Changing a nanobody against Nosema IWS1

The surface that this nanobody covered on the Nosema transcription factor IWS1 was mostly helical, with loops along its edge, and it mixed hydrophobic side chains with several lysines. All structures and binding effects described here came from computation, and none from experiment.

Target sequence: MDPPLNSIKDFLISCSEDDNKSNKSSKPATKKLENLDLFTKTLLNKKNQDILLDDNILGVVRMWLEPLPDKTLPNINIRKRLLEILKVINVDKNHLLESGIGKIVHFYSLNPKENVEIKRLALEIIQKWTRRVVE

Starting nanobody: QVQLVESGGGLVQAGGSLRLSCAASGFTISDSIIWWYRQAPGKEREWVAAILDDGGNTWYADSVKGRFTISRDNAKNTVYLQMNSLKPEDTAVYYCNVDSEYLGLYIYDYWGQGTQVTVSA

Folding the sequences together gives this model.
């Protein structure tokens, strides 16, 4: 993979790892929120999107969506924005299998504690992916 | 044949404890998403607890947090719901639900037939 893209991916991973450390220490977990614009712009760039998907960038999206160590959800802007991106990008079966992102999106669609709009968005994503993969 | 069978329900006094079991046959529960739901008479089914993976990533409804514990034993292919400090409001039929992975998605699920829990004042 292109070295600049690899560096950005590693940095985005570190944002999630740093937030988990901060959360375990009862400190504000702000790294993902501060870098959400970087992630969204990187992933929506059509020139790089297929390269990132083939290098399992969805695994990083999964990391950003997972509950924090204290069992709270990430900031609502993170949840909404990343799910909006998942709805519009074109993924294939191998991207889903390698990342395991289907599990966390499924959880979002069923979580009673989740915002109604975000639950509906997660359900729409599952429906889109099911049509692409099963049919 | 695929089957989920709940057991361990019954009548208990308020403040008591019960342990529900959900035994799977015909498939393995390893790394599956497992849910417990309950439904009281005249009410909608509500979510109680979930365990998302083999690593103990657990999730609870606010009404049961701190009182109920979901767990799994993959060697026995069984899921448990330990219910402590039971209240009359916990009276319901309890159902386990297991979501299976298919092609990277979790779009098929299995349900048990339910087990009755009754908590008397």
């Amino acid at each position: 993979m292109d070295p600049p893209l690899n560096s950005i991916k590693d940095f985005l991973i570190s944002c999630s790892e740093d937030d988990n450390k901060s959360n375990k220490s009862s400190k504000p977990a702000t790294k993902k929120l501060e870098n959400l614009d970087l992630f969204t712009k990187t992933l929506l760039n059509k020139k790089n999107q297929d390269i990132l998907l083939d290098d399992n960038i969805l695994g990083v999206v999964r990391m950003w969506l997972e509950p924090l160590p204290d069992k709270t959800l990430p900031n609502i802007n993170i949840r909404k924005r990343l799910l909006e991106i998942l709805k519009v990008i074109n993924v294939d079966k191998n991207h889903l299998l390698e990342s395991g992102i289907g599990k966390i999106v499924h959880f979002y669609s069923l979580n009673p504690k989740e915002n109604v709009e975000i639950k509906r968005l997660a359900l729409e994503i599952i429906q889109k992916w099911t049509r692409r993969v099963v049919e | 044949q695929v089957q989920l069978v709940e057991s361990g329900g019954g009548l208990v006094q308020a403040g008591g404890s019960l342990r529900l079991s959900c035994a799977a046959s015909g498939f393995t529960i390893s790394d599956s998403i497992i849910w417990w739901y309950r439904q009281a008479p005249g009410k909608e089914r509500e979510w109680v607890a979930a365990i998302l993976d083999d690593g103990g990533n657990t999730w609870y409804a606010d009404s049961v947090k701190g009182r109920f514990t979901i767990s799994r034993d993959n060697a026995k292919n069984t899921v448990y719901l330990q219910m402590n400090s039971l209240k009359p409001e916990d009276t319901a039929v309890y159902y386990c639900n297991v979501d299976s992975e298919y092609l990277g998605l979790y779009i098929y699920d299995y349900w048990g037939q339910g087990t009755q829990v009754t908590v008397s004042a």

Numbering runs sequentially along each chain and follows no antibody scheme. Each mutant was built on the baseline, meaning the best design up to that point, and compared with it.

Mutant 1. Two CDR3 changes came together: aspartate 99 to histidine and aspartate 109 to serine. Asp99 had hydrogen-bonded to and rested against the target's His106, while Asp109 had no lasting contact. For this variant, the predicted affinity improved greatly, and it became the baseline. His99 kept both interactions and also reached the target's Leu110, whereas Ser109 stayed off the interface. A ring that can both hydrogen-bond and cover a leucine plausibly suited this spot, but neither change was tested alone, so the credit could not be assigned.

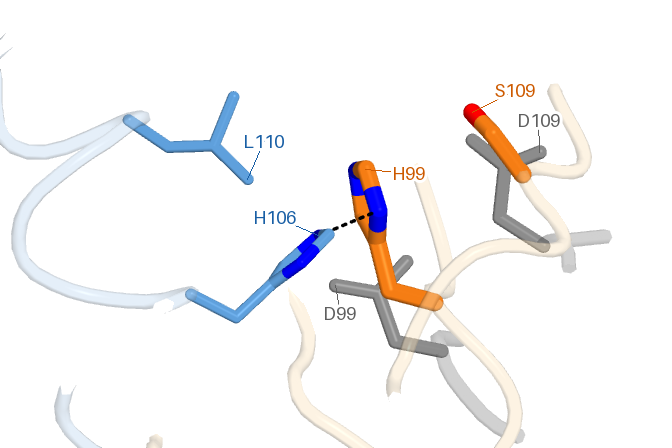
Aspartate 99 to histidine and aspartate 109 to serine, with old side chains in gray, new ones in orange, and the target's His106 and Leu110 in blue. Only one of the repeated predictions is pictured each time, with dashes for its possible hydrogen bonds; only those that persist from model to model count as bonds in the text.

Mutant 2. The change was glycine 104 to tyrosine in CDR3, where the glycine had only grazed the target's Leu97 and Gly102. Introducing the tyrosine sharply lowered the predicted affinity, and the baseline stayed. No reliable bound arrangement emerged. The loop may have lacked room for a ring, or needed a backbone shape that glycine adopts more easily than other residues.

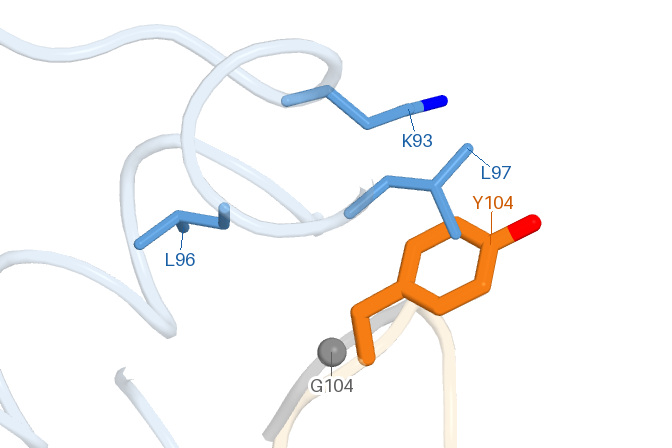
Glycine 104 to tyrosine, with the target's Lys93, Leu96 and Leu97.

Mutant 3. This paired leucine 103 to glutamine with tyrosine 106 to phenylalanine, both in CDR3. Leu103 had touched the target's Lys93 and Val133. Tyr106 had lain against the target's Gly102, Lys103 and His106, with a backbone hydrogen bond to the last. As modeled, the pair appeared to impair binding severely, and it was dropped. Gln103 kept only Lys93, and Phe106 kept its packing but lost the bond. The binder's Asp31 also lost its hold on the target's Lys103, although a few contacts formed in CDR2. Phenylalanine has the same backbone as tyrosine, so the missing bond suggested a shifted loop, which either change could have caused.

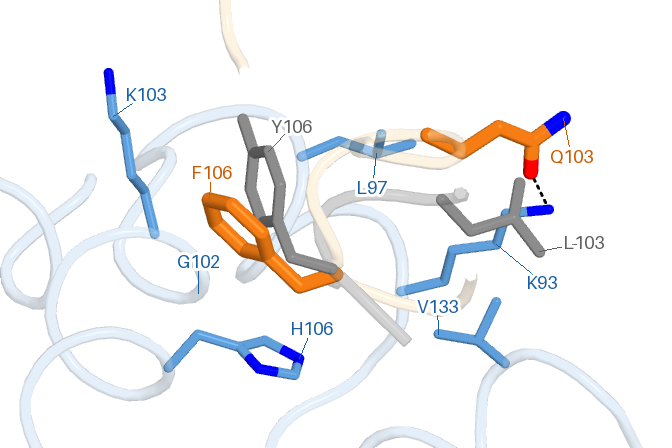
Leucine 103 to glutamine and tyrosine 106 to phenylalanine, with the target's Lys93, Gly102, Lys103, His106 and Val133.

Mutant 4. Next came leucine 103 to serine alone, at the CDR3 position touching the target's Lys93 and Val133. The modeled complex was likely no tighter or looser than the baseline, which was retained. Ser103 still touched both residues, so a large hydrophobic side chain seemed unnecessary here. That cast some suspicion on Phe106 in the previous mutant, though glutamine need not behave like serine.

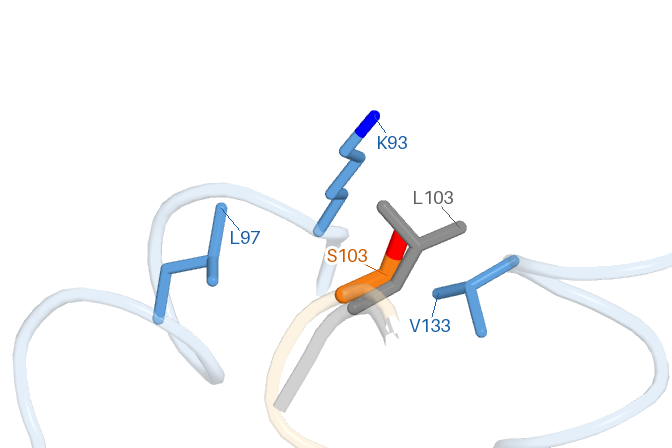
Leucine 103 to serine, with the target's Lys93, Leu97 and Val133.

Mutant 5. Leucine 103 to lysine was combined with leucine 105 to asparagine. Leu103 had met the target's Lys93 and Val133, and Leu105, also in CDR3, had nestled against its Leu96, Trp129 and Thr130. Under these changes, predicted binding was much worse, and neither was kept. The model could not place the nanobody with confidence. Asparagine may have been too polar for a largely hydrophobic patch, and the new lysine may have been repelled by the target's Lys93.

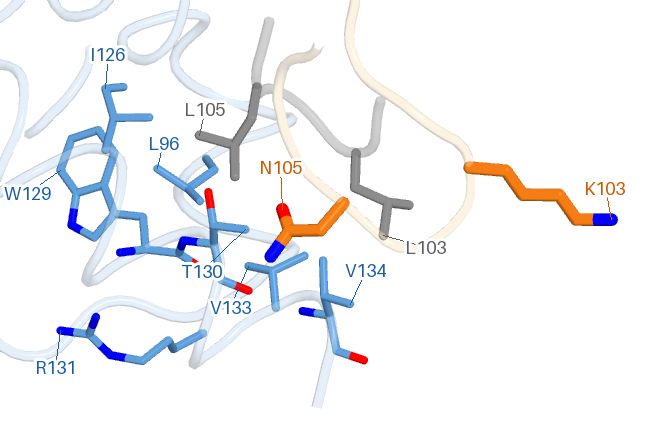
Leucine 103 to lysine and leucine 105 to asparagine, laid onto the baseline's pose, with the target's Leu96, Trp129, Thr130 and Val133.

Mutant 6. In CDR1, aspartate 31 to glutamate lengthened a residue that had formed a salt bridge and a backbone hydrogen bond with the target's Lys103. Where this change was made, the computed affinity was roughly preserved, and the baseline stood. Glu31 had no persistent contact, while the binder's Gly56 gained a backbone hydrogen bond to the target's Lys71. Either the salt bridge contributed little, as is common for exposed ones, or the new bond offset its loss.

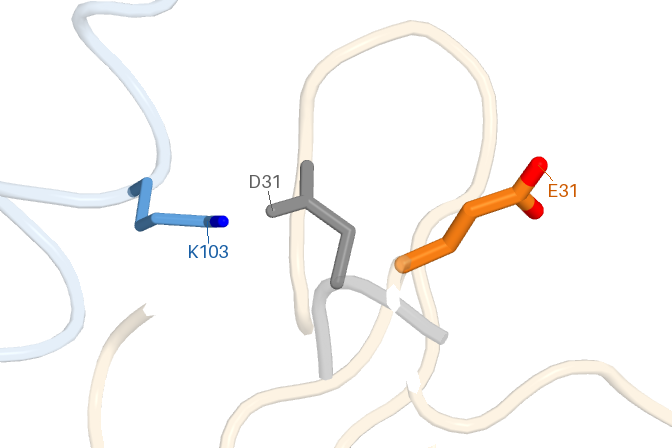
Aspartate 31 to glutamate, with the target's Lys103.

Mutant 7. Isoleucine 33 to valine trimmed a CDR1 side chain that had leaned on the target's Lys103 and His106. For the valine variant, the predicted affinity held about steady, and the change was not adopted. Val33 kept both contacts, suggesting that the extra carbon was dispensable. Elsewhere, the binder's Thr58 gained a backbone hydrogen bond to the target's Lys71, and its His99 lost the bond to the target's His106.

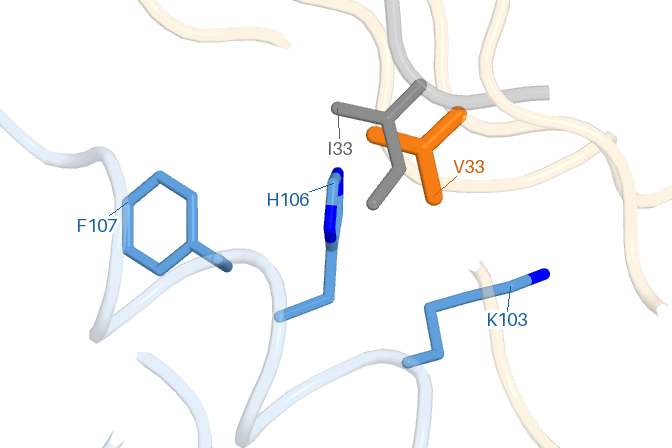
Isoleucine 33 to valine, with the target's Lys103, His106 and Phe107.

Mutant 8. The changes were leucine 52 to methionine in CDR2 and leucine 105 to glycine in CDR3. Leu52 had contacted the target's Phe107, and Leu105 its Leu96, Trp129 and Thr130. Introducing both lowered the expected affinity steeply, so the baseline remained. No trustworthy pose was found. Glycine would have left the patch by Trp129 uncovered and loosened the loop, which seemed a likelier cause than the conservative methionine, but the two were not separated.

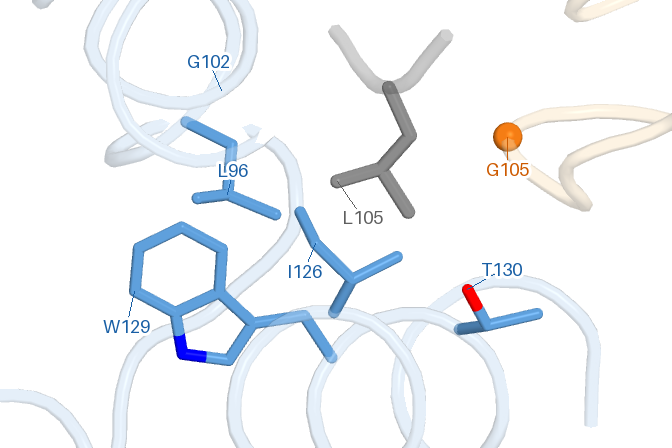
Leucine 105 to glycine, laid onto the baseline's pose, with the target's Leu96, Ile126, Trp129 and Thr130.

Mutant 9. Leucine 52 to tyrosine replaced the CDR2 residue whose only steady partner had been the target's Phe107. In the model, this appeared to enhance binding, and the mutant became the baseline. Tyr52 packed against the target's Glu66, Lys103, Ile104 and Phe107, hydrogen-bonded to Glu66, and made a backbone hydrogen bond to Lys103. Nearby contacts reshuffled, with the binder's Ile33 trading the target's His106 for Phe107 and its Asn57 reaching the target's Pro67. The ring probably filled space that leucine had left open, while delivering a hydroxyl to the acidic rim.

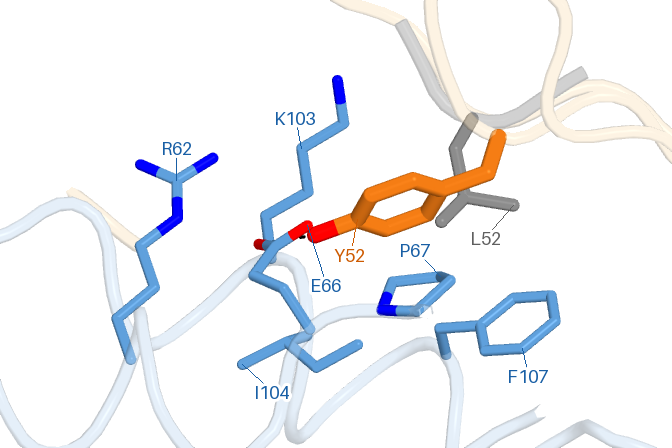
Leucine 52 to tyrosine, with the target's Glu66, Pro67, Lys103, Ile104 and Phe107.

Mutant 10. Aspartate 53 to alanine in CDR2 accompanied leucine 105 to alanine in CDR3. Asp53 had merely brushed the target's Lys103, whereas Leu105 now sat against its Leu96, Trp129, Thr130 and Val133. The predicted complex was likely far looser than the baseline, and both changes were discarded. There was no dependable pose to inspect. Shrinking the well-packed leucine was the more obvious suspect, though a role for Asp53 could not be excluded.

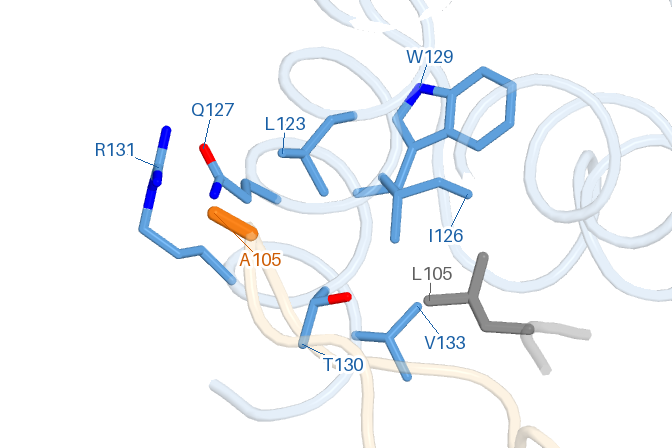
Leucine 105 to alanine, laid onto the baseline's pose, with the target's Ile126, Trp129, Thr130 and Val133.

Mutant 11. Leucine 105 to glutamate was made by itself, at the residue lodged among the target's Leu96, Trp129, Thr130 and Val133. Under this change, computed binding was far worse, and the leucine stayed. The nanobody again found no convincing position. Burying a charge against hydrophobic groups is costly, which probably explained the result. This showed that a change at position 105 alone could undo the modeled complex, consistent with the pairs containing asparagine, glycine or alanine there.

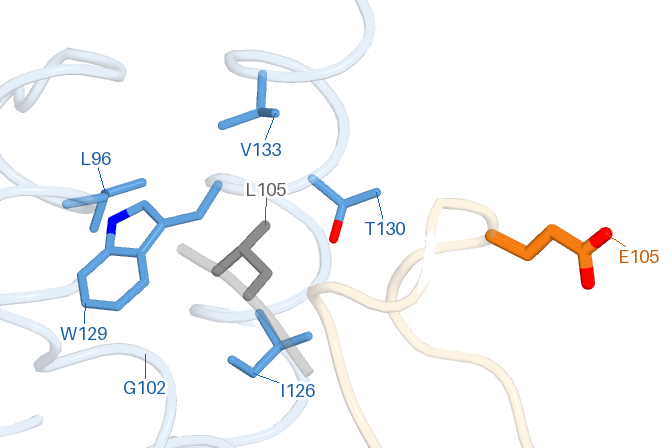
Leucine 105 to glutamate, laid onto the baseline's pose, with the target's Leu96, Trp129, Thr130 and Val133.

Mutant 12. Histidine 99 to leucine was paired with tyrosine 106 to phenylalanine. His99 had hydrogen-bonded to the target's His106 and packed against it and Leu110. Tyr106 had covered the target's Gly102, Lys103 and His106, bonding to the last through its backbone. Where both changes were made, the predicted affinity fell a long way, and the baseline was kept. Leu99 only skimmed Leu110, and Phe106 had no stable contact, suggesting that CDR3 had lost its seat. Both mutants containing Phe106 had fared badly, but each carried a second change, so the tyrosine hydroxyl's importance remained uncertain.

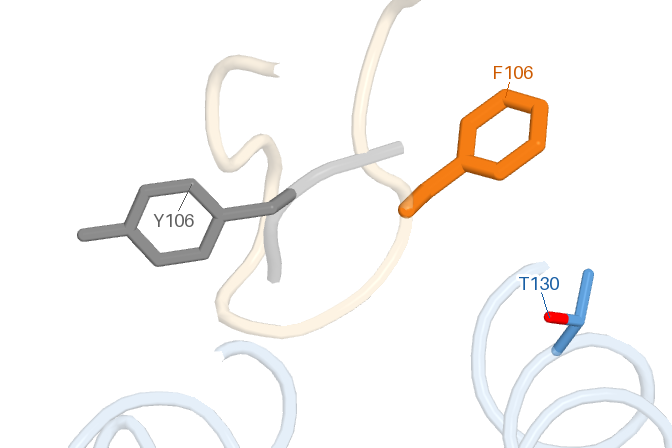
Tyrosine 106 to phenylalanine, with the earlier binder laid onto the new pose and the target's Thr130 drawn.

Mutant 13. Tryptophan 35 to phenylalanine altered a CDR1 residue that had pressed against the target's Phe107, Leu110 and Asn111. For this variant, the predicted affinity improved, making it the baseline. Phe35 kept Phe107 and Leu110 but gave up Asn111, and the binder's Tyr52 gained a hydrogen bond to the backbone of the target's Ile104. The smaller ring may have let the surfaces settle together more comfortably, though the contacts did not fully explain the gain.

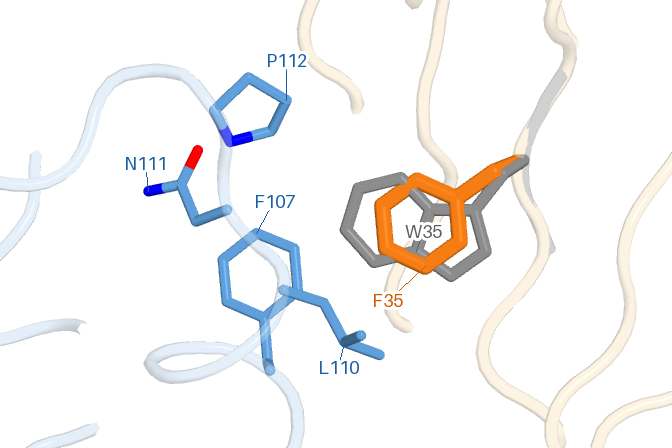
Tryptophan 35 to phenylalanine, with the target's Phe107, Leu110, Asn111 and Pro112.

Mutant 14. The change was tyrosine 52 to aspartate. Tyr52 had touched the target's Glu66, Pro67, Lys103, Ile104 and Phe107, with hydrogen bonds to Glu66, Lys103 and Ile104. Introducing aspartate greatly lowered the modeled affinity, and it was not carried forward. No credible pose resulted. Aspartate probably failed to cover the hydrophobic residues, while bringing a negative charge toward Glu66.

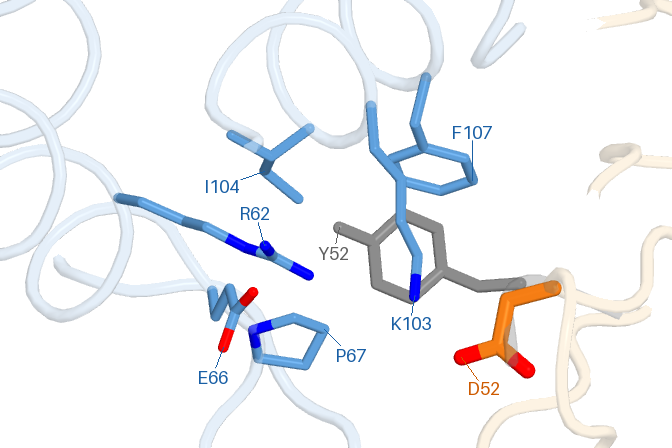
Tyrosine 52 to aspartate, with the target's Arg62, Glu66, Lys103, Ile104 and Phe107.

Mutant 15. Tyrosine 52 to valine replaced the same ring, which had spanned from the target's Glu66 to Phe107. As modeled, this appeared to impair binding heavily, so the tyrosine stayed. Val52 touched only the target's Lys103 and Phe107 and made no hydrogen bonds, and the binder's Asn57 lost the target's Pro67. Taken with leucine and aspartate, this suggested that the site rewarded reach and hydrogen bonding as well as hydrophobicity.

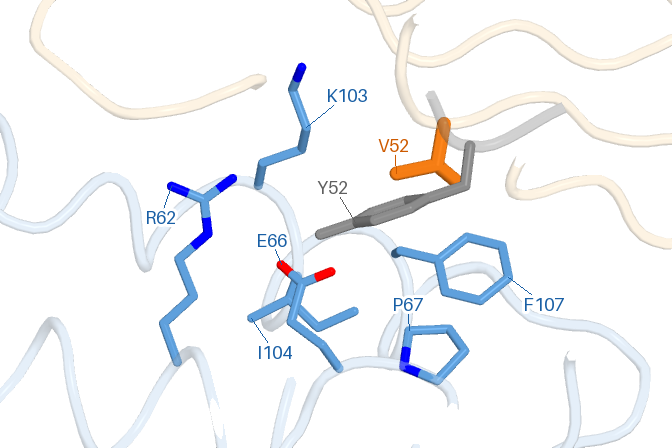
Tyrosine 52 to valine, with the target's Glu66, Pro67, Lys103, Ile104 and Phe107.

The best design overall was mutant 13, carrying tryptophan 35 to phenylalanine, leucine 52 to tyrosine, aspartate 99 to histidine and aspartate 109 to serine. It had a confidently modeled interface and was predicted to bind far better than the starting nanobody.

Final nanobody: QVQLVESGGGLVQAGGSLRLSCAASGFTISDSIIFWYRQAPGKEREWVAAIYDDGGNTWYADSVKGRFTISRDNAKNTVYLQMNSLKPEDTAVYYCNVHSEYLGLYIYSYWGQGTQVTVSA

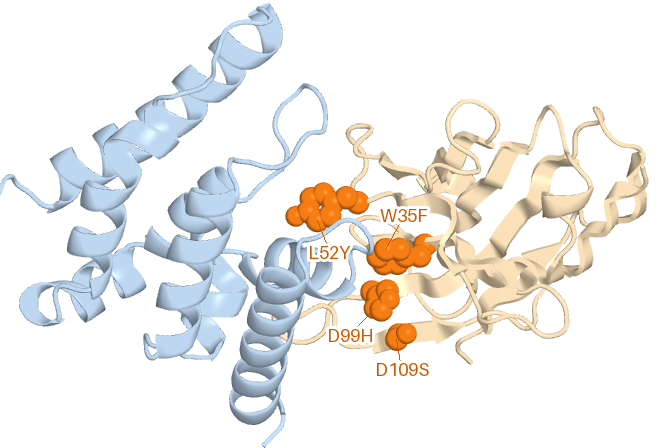
The whole final complex, with the target in pale blue, the binder in pale orange, and side chains that differ from the start as orange spheres.

The predictions favored aromatic cover for the target's central helix. That meant tyrosine at binder position 52, reaching from the target's Phe107 to Glu66, and phenylalanine over tryptophan at position 35, against its Phe107 and Leu110. They also favored the binder's His99 beside the target's His106 and Leu110, with Ser109 as its untested companion. In CDR3, they supported keeping the hydrophobic Leu105 by the target's Trp129 and Val133, the small Gly104 and, less certainly, Tyr106. The binder's Trp47, Trp59, Tyr60 and Asp62 held the target's flanking loops but were never varied.

Binder positions 31, 33 and 103 each tolerated a substitution without a predicted gain. The changes to avoid, on these predictions, were a bulky ring at 104, a short or acidic side chain at 52, and an acidic one at 105, where small or polar residues were probably unfavorable too.